The surface covered by this binder is largely greasy. Leucines, isoleucines and phenylalanines from the helices and strands of the target fill much of it, with glutamines and serines offering hydrogen bonds in between. The target is RNA 3'-terminal-phosphate cyclase (ATP), possibly just one domain of it, and the binder is a 77-residue minibinder built from four helices. Everything said here about structure or binding comes from computer prediction; nothing has been measured.

Target sequence: MLIIDGSYGEGGGQIVRTAVSLSALTKIPVKIINIRSKRKNPGIRAQHLNAIKAVADLCNAKVKNLIMGSEQIEFIPDEISDRKIFIDIETAGSISLVLQALFIASIFNNVEVEIKGGSQQLRFSIKKCIILNCYG

Starting design: MKDFEEIAEDFKKLFESGDFSSKDLRKANIRYNRIFVRIVKQLMKESGDEDIKKVLKQIFKDKEFRKILKEAEKKDD

Folding the sequences together gives this model.
């Protein structure tokens, strides 16, 4: 199990999201400690929780201590499945953080994302989106 | 050239190496944020659908995206 110190540098939530996304992609379990331990409000906040939950759903991960304020989690990934991930802008906390986490974890798989915002929606394939924007 | 796929493969190899430290993860995070910003910007430029543009504008209004954008445009340690 790879151990990541979440307090490194500025101790932001980006390290946690990136580690979880790479864990899902590589199937290497990760333990992340000292999550945002130097911040006024340490540990996992709602926007981080929602992003990690999305990745966990994608790869059917077992996640220990995934709760608000937790300063450590264990992320134990399983197989990434071909599935549609639904994101409601109003419940996502931060749509950008959820998308950030999903993009790395999903690059080599057929994952569709549907984003709802009021009466509007956006549906796209992560793989097709990458191909279109990177000139395959 | 599939630049995003190459960068993601580099992230994967770095993570699988077993020598991946918190410092290496921070470097990977900076590279990752640059890719993410590039993709979001490209989606805005290439979208011809007004409904899709409205959803993408929500991403650009997102406070966390604005932080990622600022960090991705200027590297710091």
């Amino acid at each position: 199990m790879l151990i990541i110190d979440g307090s490194y540098g500025e101790g932001g939530g980006q390290i946690v999201r990136t580690a979880v996304s790479l864990s899902a992609l590589t199937k290497i379990p990760v333990k992340i400690i000292n999550i945002r331990s130097k911040r006024k409000n340490p540990g996992i906040r709602a926007q981080h929780l929602n992003a990690i939950k999305a990745v966990a759903d994608l790869c059917n991960a077992k996640v220990k201590n995934l709760i608000m304020g937790s300063e450590q989690i264990e992320f134990i990934p399983d197989e990434i499945s071909d599935r549609k991930i639904f994101i409601d802008i109003e419940t996502a906390g931060s749509i950008s953080l959820v998308l950030q986490a999903l993009f790395i974890a999903s690059i080599f798989n057929n994952v569709e994302v549907e984003i709802k915002g009021g009466s509007q929606q956006l549906r796209f394939s992560i793989k097709k989106c990458i191909i279109l924007n990177c000139y395959g | 050239m599939k630049d995003f796929e190459e960068i993601a493969e580099d992230f994967k190899k770095l993570f699988e190496s077993g020598d991946f430290s918190s410092k290496d993860l921070r470097k990977a995070n900076i590279r990752y944020n640059r890719i993410f910003v590039r993709i979001v910007k490209q989606l805005m430029k290439e979208s011809g659908d007004e409904d899709i543009k409205k959803v993408l504008k929500q991403i650009f209004k997102d406070k966390e995206f604005r932080k990622i954008l600022k960090e991705a445009e200027k590297k710091d340690d």

In the starting model, helix 1 of the binder lies against L22 and I107 of the target. Helix 2 crosses Q14, Q100 and F103, helix 3 reaches L122, and helix 4 sits near S94 and S96. This design is the first current lead, and each variant is compared with whichever design holds that place.

The first variant combines F4->W in helix 1 with I68->V in helix 4. The modelled interface deteriorates, and the lead stays. In the lead, the binder's F4 rests against I107 and I130 of the target, while I68 sits at the edge of Q14, L97 and Q100. The variant's predicted placement is too uncertain to read new contacts from. One possible reason is size: tryptophan is bulkier than phenylalanine, and valine is smaller than isoleucine.

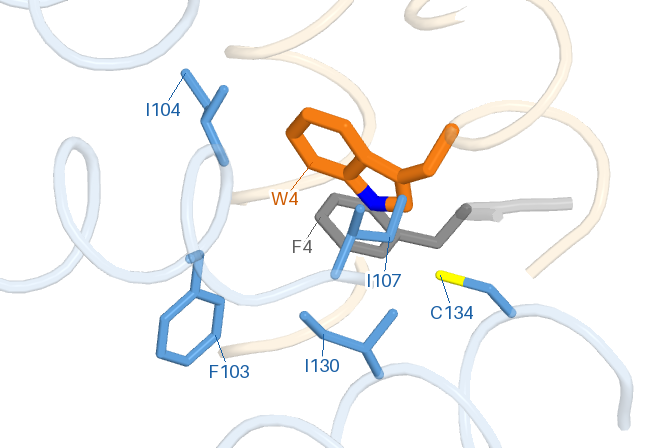
Close-up of F4->W, with the old side chain in gray, the new one in orange and target residues F103, I104, I107, I130 and C134 in blue. In every panel, a dashed line is a polar contact in that particular model; the text goes by what most predictions agree on, which may be fewer bonds.

Next come two edits in helix 2, N29->R and N33->L. Together they are predicted to be deleterious, so neither is kept. N29 hydrogen-bonds to the target's Q14 and T18, and N33 to Q100. Again the model settles on no clear pose. Leucine cannot hydrogen-bond through its side chain, and arginine is much larger than asparagine, so either edit could plausibly disturb this polar patch.

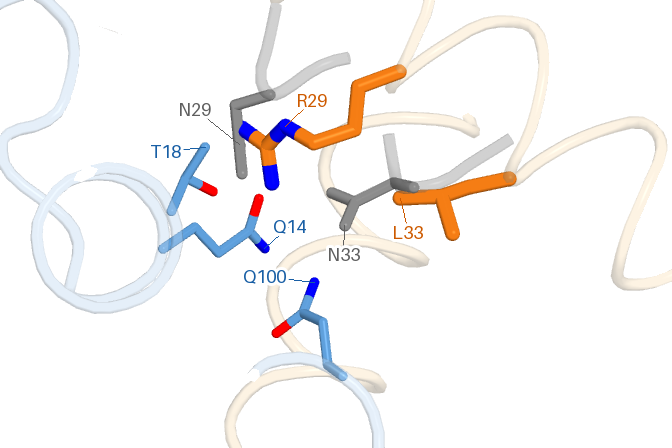
Close-up of N29->R and N33->L, laid onto the earlier design's pose, with target residues Q14, T18 and Q100.

Another variant pairs E9->R in helix 1 with F20->L in the loop that follows it. The pair is predicted to be neutral, and the lead does not change. R9 now lies against the target's F108, which E9 only grazed. L20 gives up the contacts F20 had with L2 and L22 and comes only marginally near I4. A gain at one position may offset a loss at the other, but the pair cannot show that.

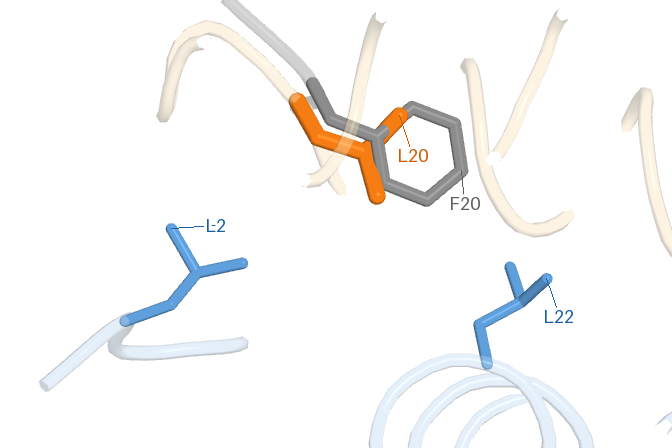
Close-up of F20->L, with target residues L2 and L22.

N29 changes again, this time as N29->L, together with E71->N in helix 4. The modelled interface deteriorates, and the lead holds. Both original residues hydrogen-bond to Q14 of the target, and E71 also sits close to the binder's own E10, which carries the same charge. Asparagine would remove that like-charge pairing, yet the variant has no clear predicted pose. Leucine's lack of a polar side chain may be part of the problem.

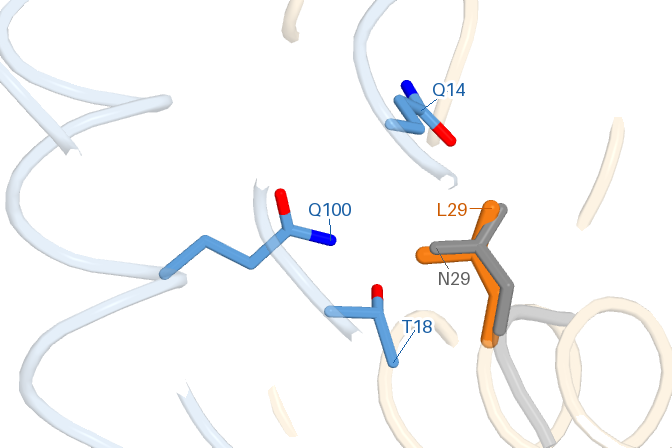
Close-up of N29->L, with target residues Q14, T18 and Q100.

At the start of helix 2, S22->M is tried with I59->V in helix 3. The computed outcome is neutral, and the lead remains. S22 hydrogen-bonds to the backbone of the target's D5 and touches Y8. M22 trades that bond for contact with I4, D5 and Y8, while V59 keeps the same slight contacts as I59. Extra nonpolar contact may roughly balance the lost hydrogen bond.

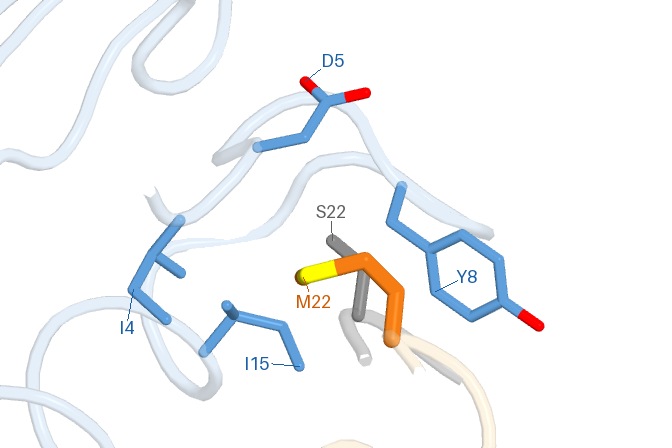
Close-up of S22->M, with target residues I4, D5, Y8 and I15.

F20->L returns, now alongside E71->D. This time the modelled interface improves greatly, and the variant becomes the current lead. L20 lies against the target's L2 but no longer against L22. D71 keeps its negative charge near E10 and loses the hydrogen bond to Q14. Elsewhere, I68 gains contact with Q100 while several other contacts disappear. The contact list does not explain so large a gain, and the pair does not show which edit matters.

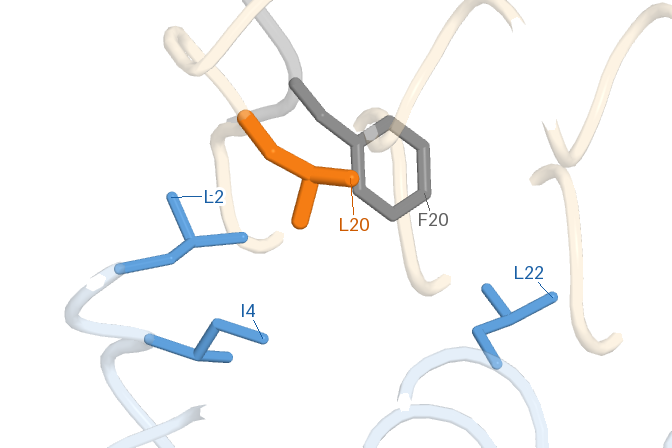
Close-up of F20->L, with target residues L2, I4 and L22.

On this new lead, S22->M is tested with E9->K. The combination is predicted to be strongly deleterious and is dropped. M22 reaches I4, D5 and Y8, where S22 now only grazes Y8, and the binder's F36 and F65 both gain contact with S96. K9, like E9 in this lead, has no steady contact with the target. On contacts alone the variant looks richer, so they do not account for the result.

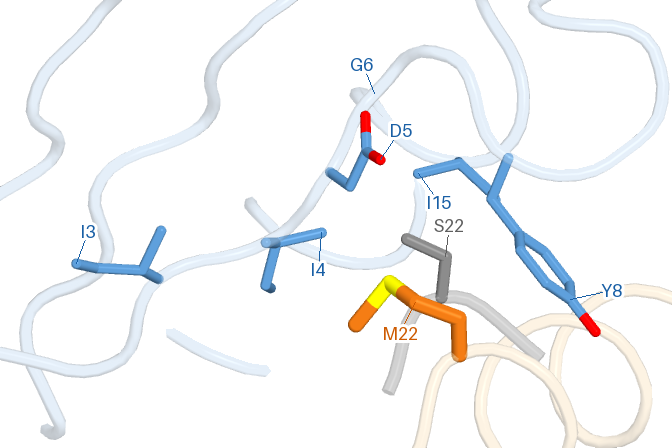
Close-up of S22->M, with target residues I3, I4, D5, G6, Y8 and I15.

Two polar edits follow: D3->T near the start of the chain and E64->N in helix 4. The modelled interface improves, and both are carried forward. T3 comes slightly near N133 of the target. N64 hydrogen-bonds to S94 and keeps its contact with L97, where E64 had touched both without that bond. An uncharged, polar side chain may suit this serine, though the two edits were not separated.

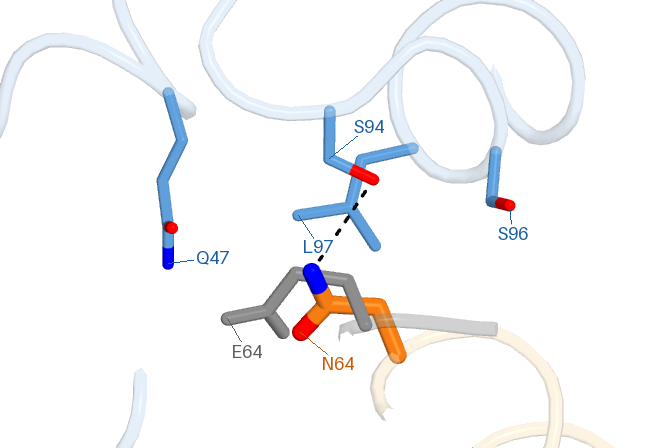
Close-up of E64->N, with target residues Q47, S94, S96 and L97.

S22->M is now made alone. It is predicted to be beneficial, and it joins the current lead. M22 lies against D5 and Y8 of the target, where S22 only grazed Y8. The binder's M1 also meets C134, and N29 shifts from Q14 toward Y8 and I15 while keeping its hydrogen bond to T18. A longer, nonpolar side chain probably makes better use of the tyrosine's surface.

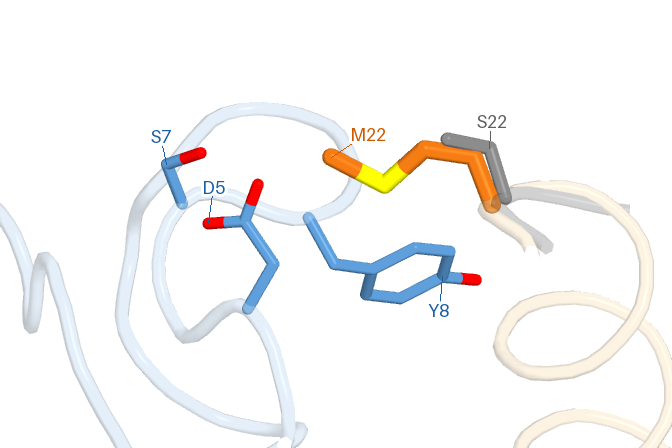
Close-up of S22->M, with target residues D5, S7 and Y8.

Two nonpolar swaps in helix 1 come next, F4->I and F11->M. The modelled interface deteriorates sharply, so the lead stands. F4 touches I107, F108 and L132 of the target; I4 keeps only I107. M11 still contacts L22, as F11 did. The pose shifts, and M1 loses N133 and C134. Losing an aromatic ring beside F108 may contribute.

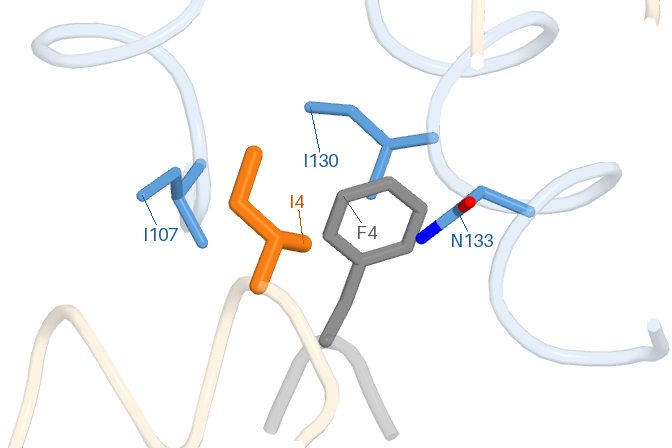
Close-up of F4->I, with the old binder laid onto the new pose and target residues I107, I130 and N133.

Helix 2 then takes R31->F and F36->Y. The pair is predicted to be strongly deleterious, and the lead is unchanged. Neither R31 nor F31 has a steady contact with the target. Y36 gains a hydrogen bond to the backbone of S96 and holds L99 and Q100, but loses F103. The pose moves, and M1 again loses its contacts. The added hydroxyl makes the side chain more polar, which may fit poorly beside F103.

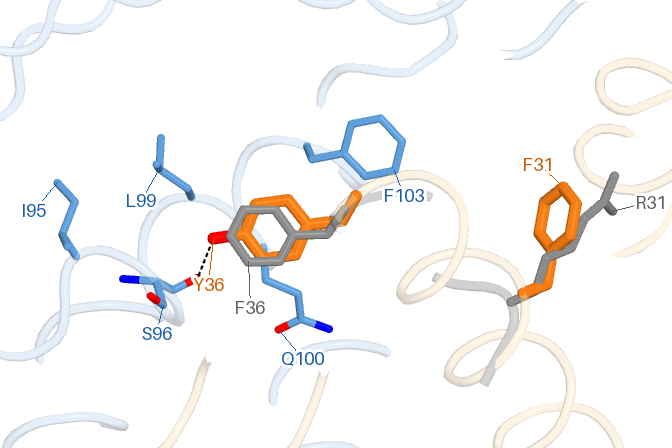
Close-up of F36->Y and R31->F, with the old binder laid onto the new pose and target residues I95, S96, L99, Q100 and F103.

E5->L in helix 1 is combined with I59->V in helix 3. The computed interface becomes much worse, and neither edit is adopted. L5 touches F108 of the target just as E5 did. V59 still touches S96, and its backbone now hydrogen-bonds to that residue. Contacts from M1, F4 and I7 are lost elsewhere, but these changes do not clearly explain so large a drop.

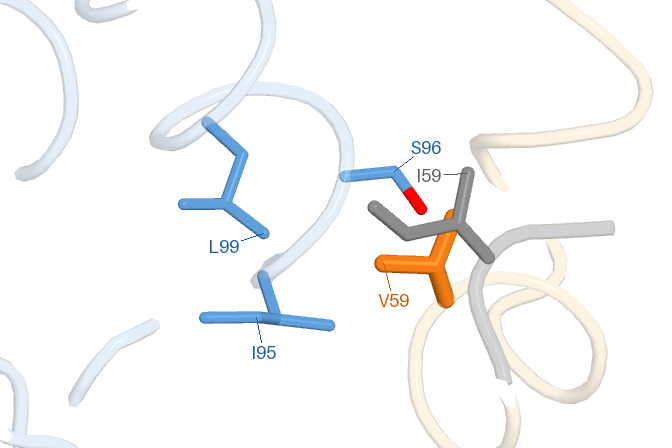
Close-up of I59->V, with target residues I95, S96 and L99.

The next pair is G18->K, in the loop after helix 1, and I39->L in helix 2. It is predicted to be strongly deleterious, so the lead is kept. G18 just grazes L2 of the target, and K18 has no steady contact. L39 stays on F103 but loses L132. The whole pose shifts too, leaving the two effects tangled.

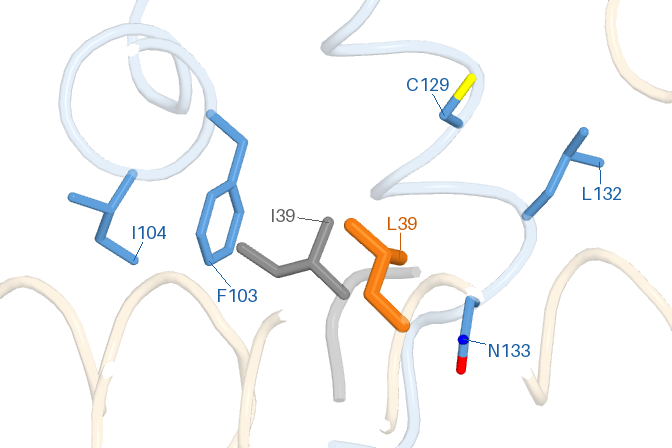
Close-up of I39->L, with target residues F103, I104, C129, L132 and N133.

A28->K, in helix 2, is tested alone. The modelled interface deteriorates severely, and the lead survives. A28 sits close to T18 of the target, while K28 makes no steady contact. The pose shifts, costing M1 both N133 and C134. Lysine is long and charged where alanine is small and nonpolar, so it is probably hard to accommodate here.

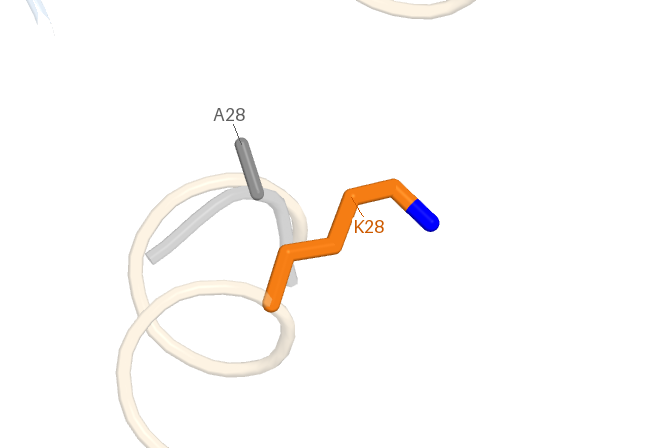
Close-up of A28->K, with no target residue close enough to be drawn.

G18->H and N29->V are made together. They are predicted to be deleterious, and the lead does not move. H18 grazes L2 as G18 did. V29 touches Y8, Q14 and T18 of the target, but the hydrogen bond from N29 to T18 is gone. Valine's side chain has no polar group to replace it, a likely cost, though histidine's share is unknown.

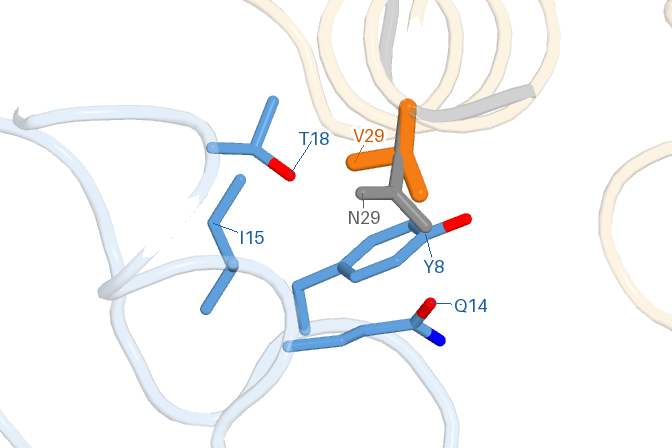
Close-up of N29->V, with target residues Y8, Q14, I15 and T18.

G18->K is then tried without a partner. It is predicted to be strongly deleterious, and the lead remains in place. K18 gives up the slight contact with L2, and M1 loses N133 and C134, although F15 gains T26 and M22 gains I4. The likeliest problem is the bulk and charge of lysine where glycine has no side chain at all.

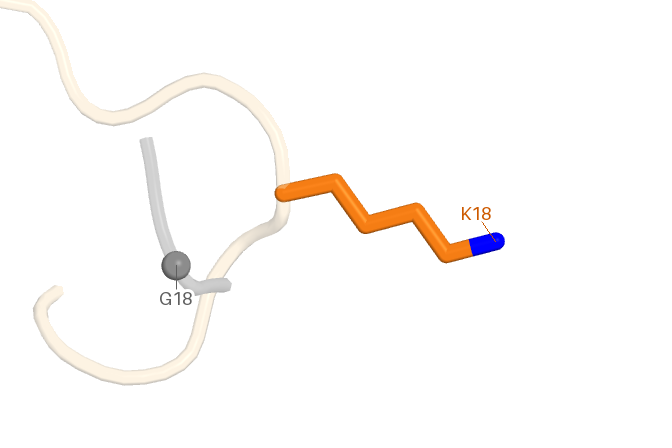
Close-up of G18->K, with the old binder laid onto the new pose and no target residue close enough to be drawn.

The overall best is therefore the lead established by S22->M alone. It carries D3->T, F20->L, S22->M, E64->N and E71->D, and its modelled interface is far better than that of the starting design.

Final design: MKTFEEIAEDFKKLFESGDLSMKDLRKANIRYNRIFVRIVKQLMKESGDEDIKKVLKQIFKDKNFRKILKDAEKKDD

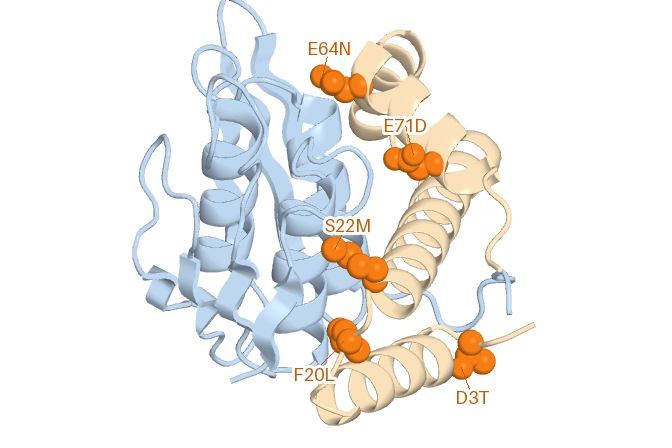
The whole final complex, with the target in pale blue, the binder in pale orange and the side chains that differ from the start as orange spheres.

The predictions favor a binder that meets this target's greasy surface with nonpolar side chains and saves polar ones for specific partners. F4, F11, F15, F36 and I39 carry much of the contact with L22, F103, I107 and F108. Replacing F4, F36 or I39 never helps here, though always alongside another edit. Position 22 favors methionine against Y8 when changed alone in the later lead, but its paired results are neutral or poor. Leucine at 20 appears in one neutral pair and one greatly improved pair, so it is promising rather than proven.

Among the polar positions, N29 is best left as asparagine near T18: arginine, leucine and valine all appear in poorer variants, each with a partner edit. Asparagine at 64, facing S94, and aspartate at 71, facing Q14, belong to the best design, but neither was tested alone. The clearest warnings concern small residues. Lysine is strongly disfavored at both G18 and A28 when tested alone, so bulk and charge are best avoided there.